The surface this nanobody (VHH) covers is a mixed one. A short acidic helix runs into a loop carrying a glycine, a phenylalanine and a lysine; beside it lie a polar loop and a pocket lined by greasy and aromatic side chains. The target is the chitin-binding type-2 domain-containing protein from the butterfly Papilio machaon, and the stretch shown may be one domain of it. All structures and binding outcomes here are computed; none is measured.

Target sequence: MFCAEQAVSSAECKTQYGFFASPLATRSDCGKYRMCVEGKAFEMECAMGLAFNPETGRCDWPDLVPSCSAEEFLGFKCPPGTYDEFGKAYVVNFSIQGSCHYFFSCMEGVARLLVCDRGFAFDASVNRCVDATKVQCQEG
Starting binder sequence: QVQLVESGGGLVQAGGSLRLSCAASGSISSSYRRGWYRQAPGKQRELVAAISSDGSTSYADSVKGRFTLSRDNAKNTVYLQMNSLKPEDTAVYYCNVRIIRDYWGQGTQVTVSS

Computed backbone of the complex, before any changes:
């Protein structure tokens, strides 16, 4: 049984409460999950950039979810890992076209979608979040 | 503000070939995965082919060996070479880029007659 705003097909929960894999999820759309409340199924989505892990029943980074292809899900692939002169891996950030607040964080080739804290915006010239008043933002 | 424009569709006899093009009106970083989807009447949109930033490609099982996806980063364009076309390939073909959310072109009709 679907909740409001769904008029397609009915579905039932196997249990009264819980979080489960969505039948609509795919390797490239891994953020969908099913929430069951009093036996009623609700189709839900993880926060932007997170994938649902059916083994833990929680949203997590897509690289930690075996049923997810992080590259397909995020639409972005990090370059190979970046290391300083001491051989220590470090994070490299990449701006996202059309966004002032989201960016990709790459560490050792692993991409994760992050967002600047409230009041900050991503400055592509320095590749970090800075005071939002210092960034000319054009979100389309 | 990403605008994608498909071209190259049309009517073709079974066994024939078509080459679809997807040009972006704005610059798209080569770091983003580009893809082609198709939607036949009364069916859900399905992935046909995708190409990642490193040039690796993936294909739906129904088109493997017949379709080839390539990209020209200088022209900000991806191409879908469709060979050995079948009536089952009849659909509106959409190009796509995912930048947080999916962006779609307006679609180009491919009709394969028997």

Numbering simply counts along each chain shown, rather than following an antibody scheme.

In the starting model, the binder's first loop (CDR1) lies along the target's Gly75, Phe76 and Gln97. Binder Ser27 and Ser29 hydrogen-bond to Gln97 through their backbones, Tyr32 rests against Phe76 and Gln97, and Arg33 sits by Glu72 and Gly75. In CDR2, Asp54 forms a salt bridge with the target's Lys77. In CDR3, Arg98 reaches target Ser28, Asp29, Glu72 and Phe73, while Ile100 sits among Met48, Ile96 and Tyr102. Each mutant below is built on the incumbent, the best design so far, and judged against it.

## Mutant 1: R98N

The mutation R98N, in CDR3, is predicted to be severely damaging, so the starting design remains the incumbent. Arg98 forms a salt bridge with the target's Asp29, hydrogen-bonds to the backbones of Ser28, Glu72 and Phe73, and lies against Gly75. With asparagine the model finds no reliable placement, so no new contacts can be read. A likely reason is charge: asparagine is neutral and shorter, and cannot replace the salt bridge.

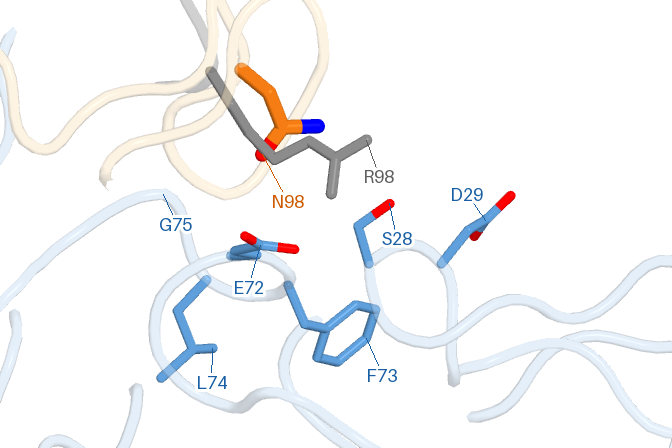
Close-up of R98N, with the old side chain in gray, the new one in orange and target residues Ser28, Asp29, Glu72, Phe73, Leu74 and Gly75 in blue. In every panel, a dashed line is a polar contact in that particular model; a bond that most other predictions lack is treated as absent in the text.

## Mutant 2: S58N/I100L

This mutant joins S58N in CDR2 to I100L in CDR3, and the pair is predicted to be advantageous. Both mutations enter the incumbent. Leu100 keeps the contacts of Ile100 with the target's Met48, Ile96 and Tyr102 and adds Leu113. Position 58 has no steady partner before or after. Elsewhere, binder Ser52 gains a hydrogen bond to Glu71, while Ser29 and Tyr32 lose theirs to Gln97, and Asp54 no longer lies against Lys77, though its salt bridge stays. The extra greasy contact at Leu113 may contribute, but the two mutations are not separated here.

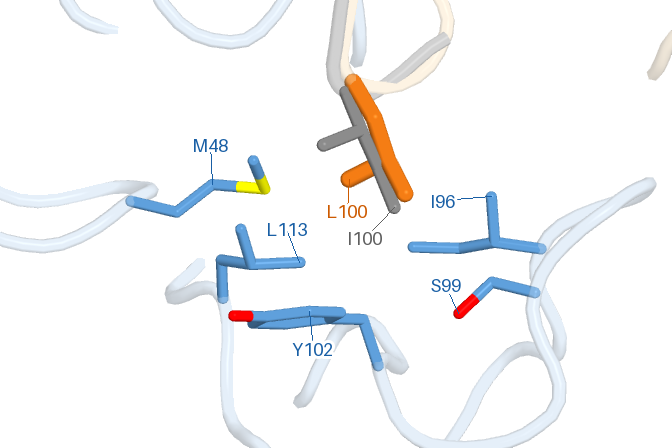
Close-up of I100L with target residues Met48, Ile96, Ser99, Tyr102 and Leu113.

## Mutant 3: S31M

S31M, in CDR1, is expected to help, and methionine joins the incumbent. Ser31 touches the target's Phe76 and pairs backbone to backbone with Lys77. Met31 keeps both interactions and extends to Pro79 and Phe94, while Arg98 loses its contact with Gly75. The likely gain is size and greasiness: methionine offers more nonpolar surface to these neighbors than serine can.

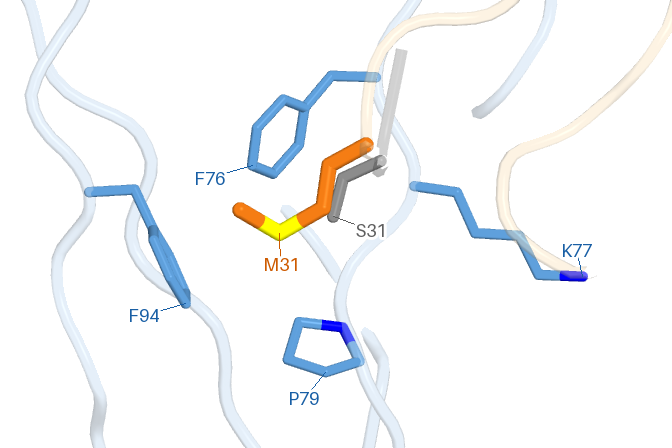
Close-up of S31M with target residues Phe76, Lys77, Pro79 and Phe94.

## Mutant 4: S27H/Y32L

Two CDR1 mutations, S27H and Y32L, arrive together, and the combination is predicted to be severely damaging. The incumbent stands. Ser27 has only marginal contact with the target's Gln97, whereas Tyr32 rests on Phe76 and Phe104. The model does not settle on a dependable pose for the mutant. Leucine is greasy but not aromatic, which may matter beside two phenylalanines; still, His27 could share the blame.

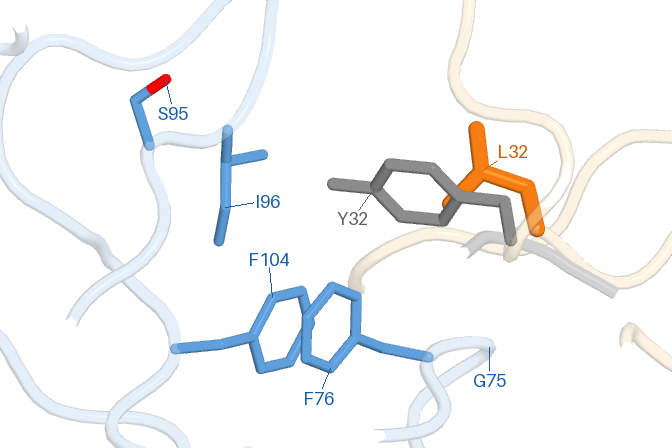
Close-up of Y32L with target residues Gly75, Phe76, Ser95, Ile96 and Phe104.

## Mutant 5: S53L

The CDR2 mutation S53L is expected to hurt badly, and serine stays in the incumbent. Ser53 sits at the edge of the interface, only grazing the target's Glu71 and Lys77. The leucine mutant has no trustworthy modelled placement. Since serine has so little contact to lose, the contacts do not explain the size of this predicted drop.

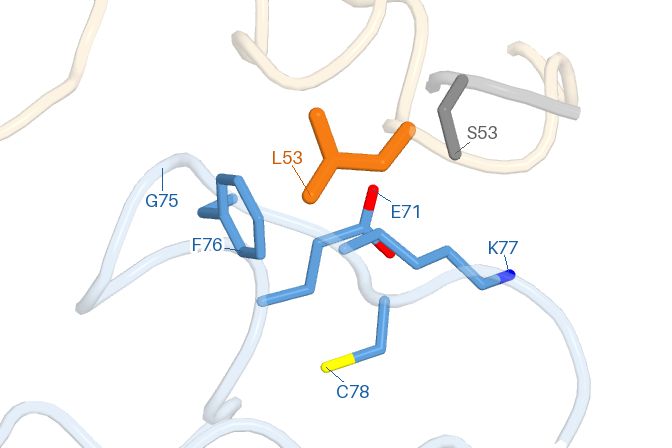
Close-up of S53L, with the variant laid onto the earlier design's pose, and target residues Glu71, Gly75, Phe76, Lys77 and Cys78.

## Mutant 6: Y32E/D54T

Y32E in CDR1 is paired with D54T in CDR2, and together they are predicted to be severely damaging. Neither is carried forward. Tyr32 lies on the target's Phe76 and Phe104, and Asp54 forms a salt bridge with Lys77; the mutant yields no reliable pose. Glutamate removes the aromatic ring and threonine removes the negative charge, so either loss could plausibly matter. This mutant cannot say which dominates.

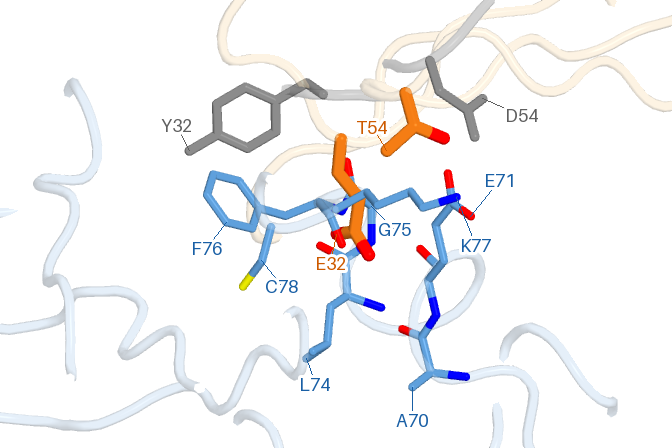
Close-up of Y32E and D54T, with the variant laid onto the earlier design's pose, and target residues Ala70, Glu71, Leu74, Gly75, Phe76, Lys77 and Cys78.

## Mutant 7: S52L

S52L, in CDR2, is predicted to be advantageous, and the incumbent now carries Leu52. Ser52 hydrogen-bonds to the target's Glu71; Leu52 gives that up and lies against both Glu71 and Lys77. Around it, Tyr32 regains its contact with Gln97 and the hydrogen bond to that residue's backbone, and Asp54 again rests on Lys77. Met31 pays a price, losing Pro79, Phe94 and the backbone pairing with Lys77. Leucine's larger side chain, which can cover the carbon-rich parts of Glu71 and Lys77, is a plausible reason for the net gain.

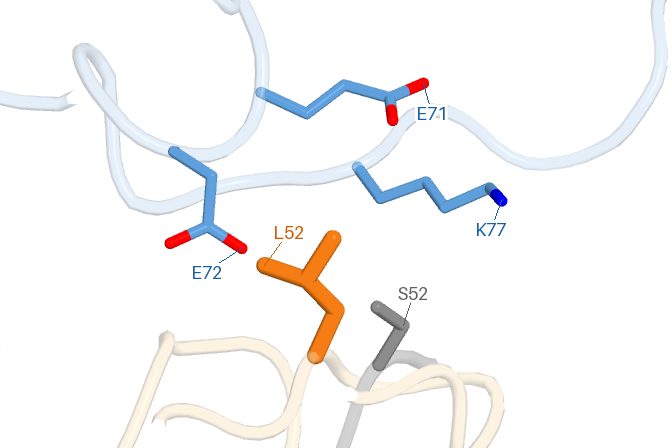
Close-up of S52L with target residues Glu71, Glu72 and Lys77.

## Mutant 8: Y32T

Y32T changes CDR1 alone, and it is predicted to be severely damaging. Tyrosine stays. In the incumbent, Tyr32 lies against the target's Gln97 and its side chain hydrogen-bonds to that residue's backbone; Thr32 has only a marginal touch there. Arg33 loses its packing on Glu72 and its backbone pairing with Gly75, and Arg98 loses Leu74. New contacts from Arg33 to the Glu72 backbone, and from Ser53 to Phe76 and the Lys77 backbone, do not compensate. Threonine is probably too small, and it lacks the aromatic ring.

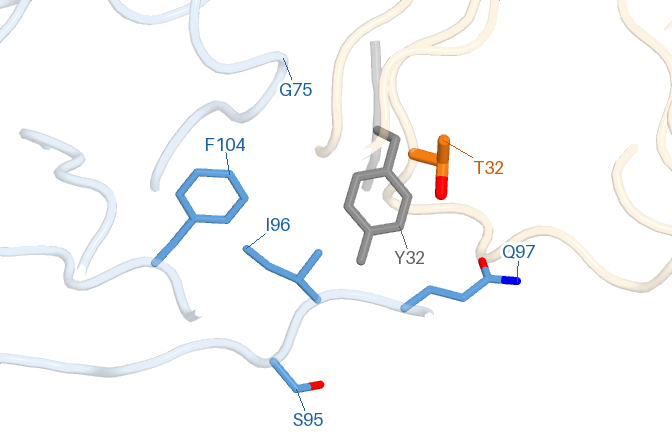
Close-up of Y32T with target residues Gly75, Ser95, Ile96, Gln97 and Phe104.

## Mutant 9: S29V

S29V, also in CDR1, is predicted to be tolerated, with no clear change either way, so the incumbent keeps serine. Ser29 hydrogen-bonds to the target's Gln97 through its backbone, and Val29 has no steady contact. Ser27 gains a hydrogen bond to Gln97, while Met31 loses its contact with Phe76. The new bond from Ser27 may offset part of what is lost.

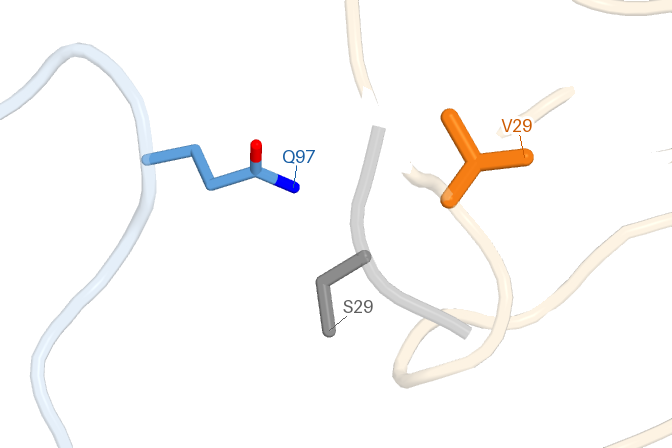
Close-up of S29V with target residue Gln97.

## Mutant 10: S53Q/R98W

S53Q in CDR2 is combined with R98W in CDR3; the pair is expected to hurt severely, and the incumbent is unchanged. Ser53 barely reaches the target's Lys77. Arg98 has its salt bridge with Asp29, its hydrogen bonds to the backbones of Ser28, Glu72 and Phe73, and contacts with Leu74 and Gly75. No dependable pose emerges for the mutant. Tryptophan is large but uncharged, so it cannot restore the salt bridge, a likely problem, although Gln53 is not cleared.

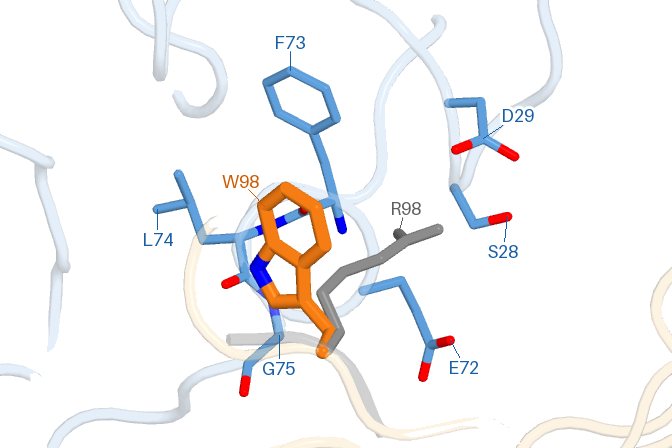
Close-up of R98W, with the variant laid onto the earlier design's pose, and target residues Ser28, Asp29, Glu72, Phe73, Leu74 and Gly75.

## Mutant 11: L52K/R98N

Here L52K in CDR2 accompanies R98N in CDR3, and the prediction is again severe damage. The incumbent keeps Leu52 and Arg98. Leu52 lies on the target's Glu71 and Lys77, and Arg98 holds its polar network around Asp29 and Glu72. The mutant has no confidently modelled placement. Losing the positive charge at 98 is a sufficient suspect, given that R98N alone fares badly in the starting design; the effect of Lys52 stays hidden.

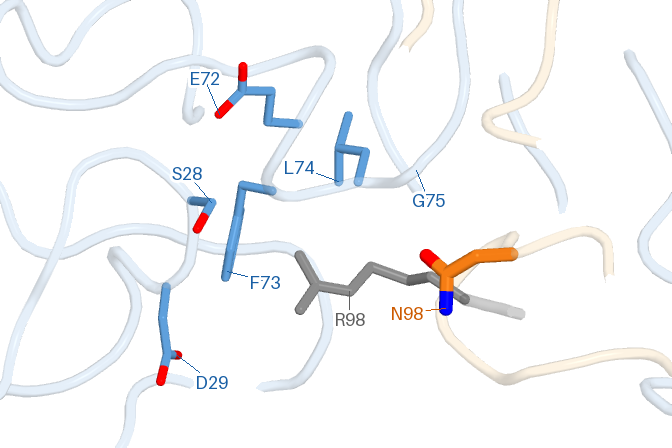
Close-up of R98N with target residues Ser28, Asp29, Glu72, Phe73, Leu74 and Gly75.

## Mutant 12: L52S/N58S

L52S and N58S return two CDR2 positions to their starting serines, and this mutant is predicted to be damaging. Neither change is kept. Leu52's contacts with the target's Glu71 and Lys77 give way to a single hydrogen bond from Ser52 to Glu71, and Asn58's contact with Glu72 disappears. Tyr32 also loses Gln97, and Arg33 its salt bridge with Glu72. Met31 recovers Pro79 and the backbone pairing with Lys77, and Tyr32 gains Phe76, without rescuing the prediction. Serine's smaller side chains probably cover less of the target, but the two positions are not separated.

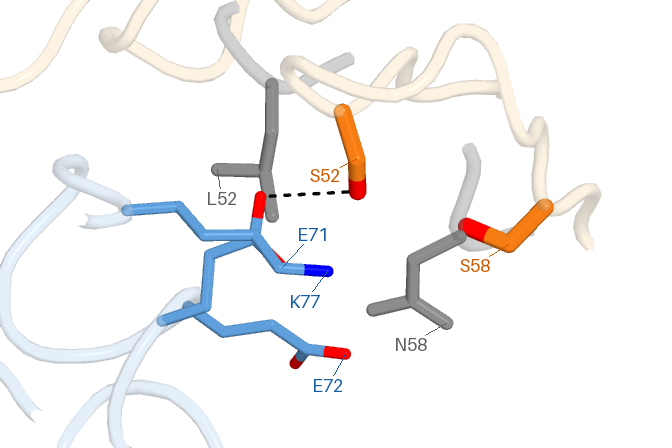
Close-up of L52S and N58S with target residues Glu71, Glu72 and Lys77.

## Mutant 13: S53N

S53N, in CDR2, is predicted to be tolerated: it makes no clear difference, and the incumbent retains serine. Ser53 scarcely meets the target's Lys77, whereas Asn53 lies against it and its side chain hydrogen-bonds to the Lys77 backbone. The contacts improve on paper but the prediction does not, and nothing in them explains why.

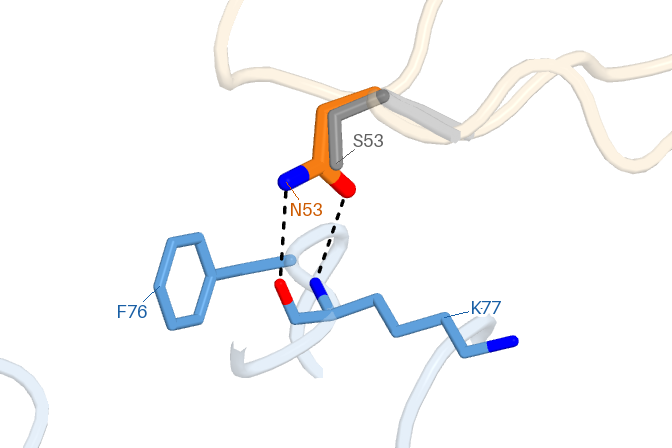
Close-up of S53N with target residues Phe76 and Lys77.

## Mutant 14: S29G/L100I

S29G in CDR1 joins L100I in CDR3, and the pair is expected to hurt. The incumbent holds. Gly29 preserves the backbone hydrogen bond to the target's Gln97. Ile100 keeps Met48, Ile96 and Tyr102 but loses Leu113. The contact record therefore points toward position 100, where isoleucine's different shape may fit less well, but glycine's effect is not ruled out.

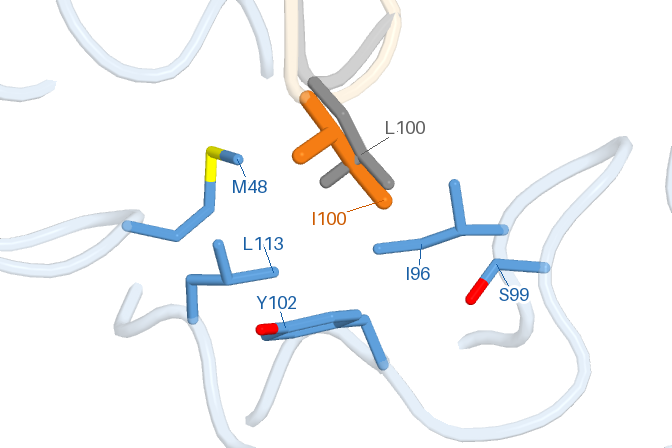
Close-up of L100I with target residues Met48, Ile96, Ser99, Tyr102 and Leu113.

## Mutant 15: S56I/N58G

S56I and N58G both fall in CDR2, and together they are predicted to be severely damaging, so neither is adopted. Ser56 only brushes the target's Lys77, and Ile56 has no steady contact. Asn58 lies on Glu72, while Gly58, with no side chain, cannot. Thr57 takes up contact and a hydrogen bond with Glu72, and Leu52 reaches Phe76. With these replacements present, the contacts alone do not account for so large a predicted loss.

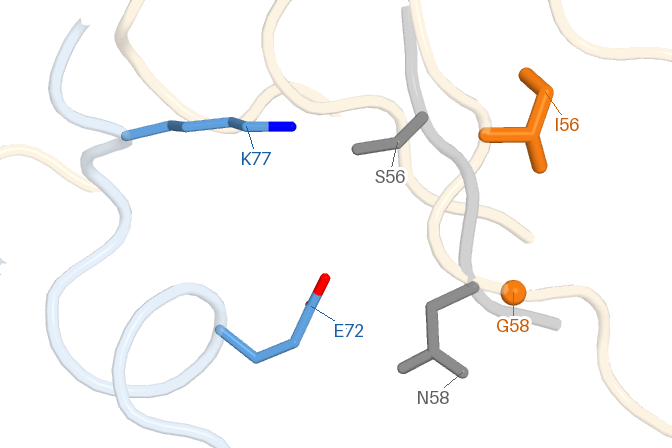
Close-up of N58G and S56I with target residues Glu72 and Lys77.

## Mutant 16: R33K

R33K, in CDR1, is predicted to be damaging, and arginine remains. Lys33 keeps the salt bridge with the target's Glu72, the backbone pairing with Gly75 and contact with both residues, and even adds a hydrogen bond to the Glu72 backbone. Ile99 gains Gln97. However, Asn58 loses Glu72 and Arg98 loses Leu74. Positive charge alone is evidently not enough in the prediction; the neighbors' losses may be part of the reason.

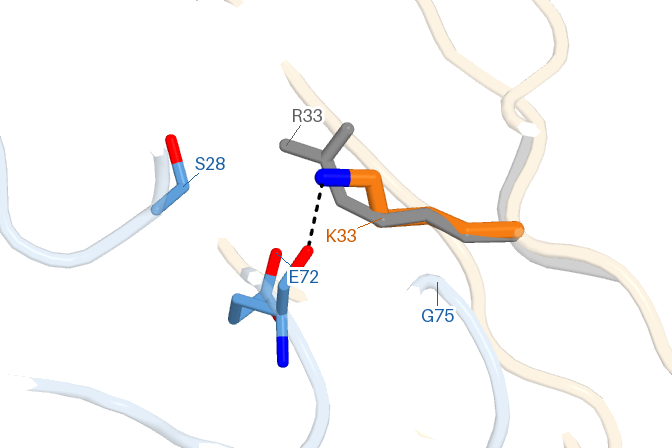
Close-up of R33K with target residues Ser28, Glu72 and Gly75.

## Mutant 17: I28S

I28S, in CDR1, is predicted to be tolerated, with no clear gain or loss, and isoleucine stays in the incumbent. Ile28 makes only marginal contact with the target's Gln97; Ser28 adds a backbone hydrogen bond to it, and Ile99 also comes to rest there. These additions bring no evident predicted benefit, perhaps because Gln97 is already well engaged by neighboring residues.

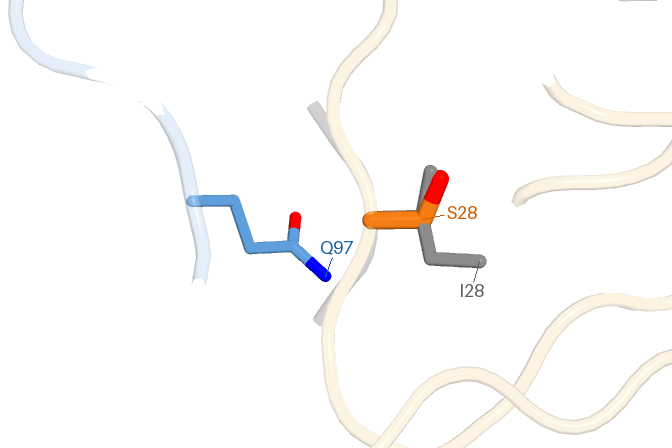
Close-up of I28S with target residue Gln97.

## The final design

The overall best is the incumbent after S52L, carrying S31M, S52L, S58N and I100L. It is predicted to be far better than the starting design, with a confidently modelled interface.

Final binder sequence: QVQLVESGGGLVQAGGSLRLSCAASGSISSMYRRGWYRQAPGKQRELVAAILSDGSTNYADSVKGRFTLSRDNAKNTVYLQMNSLKPEDTAVYYCNVRILRDYWGQGTQVTVSS

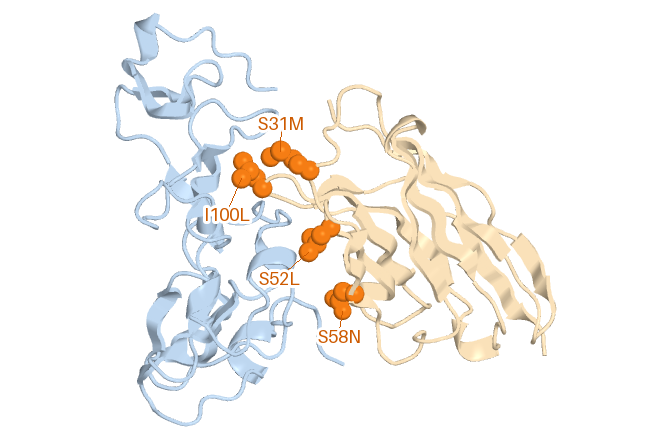
The whole final complex, with the target in pale blue, the binder in pale orange and the side chains that differ from the start as orange spheres.

## What this target wants from a binder

The predictions favor a positively charged arginine at 98, facing the target's Asp29 and the backbones around it. Asparagine alone is severely damaging there, and tryptophan fails in a pair. Arginine is also favored at 33, beside Glu72 and Gly75, where even lysine is predicted to be worse.

Position 32 favors tyrosine, whose ring and hydrogen-bonding side chain suit the region of Phe76 and Gln97. Threonine alone is severely damaging; leucine and glutamate also fail, though each in company. Larger nonpolar side chains are favored over serine at 31, near Phe76, and at 52, over Glu71 and Lys77.

Leucine at 100, in the Met48, Ile96, Tyr102 and Leu113 pocket, and asparagine at 58, near Glu72, look favorable, but both are tested only alongside other mutations. Asp54 has a sensible partner in Lys77, yet its importance is never isolated.

Avoid leucine at 53; serine or asparagine is acceptable there. Positions 28 and 29 tolerate serine and valine respectively, so they are poor places to seek large gains. One untested concern remains: the binder's Asp102 lies close to the target's Asp29, and like charges repel.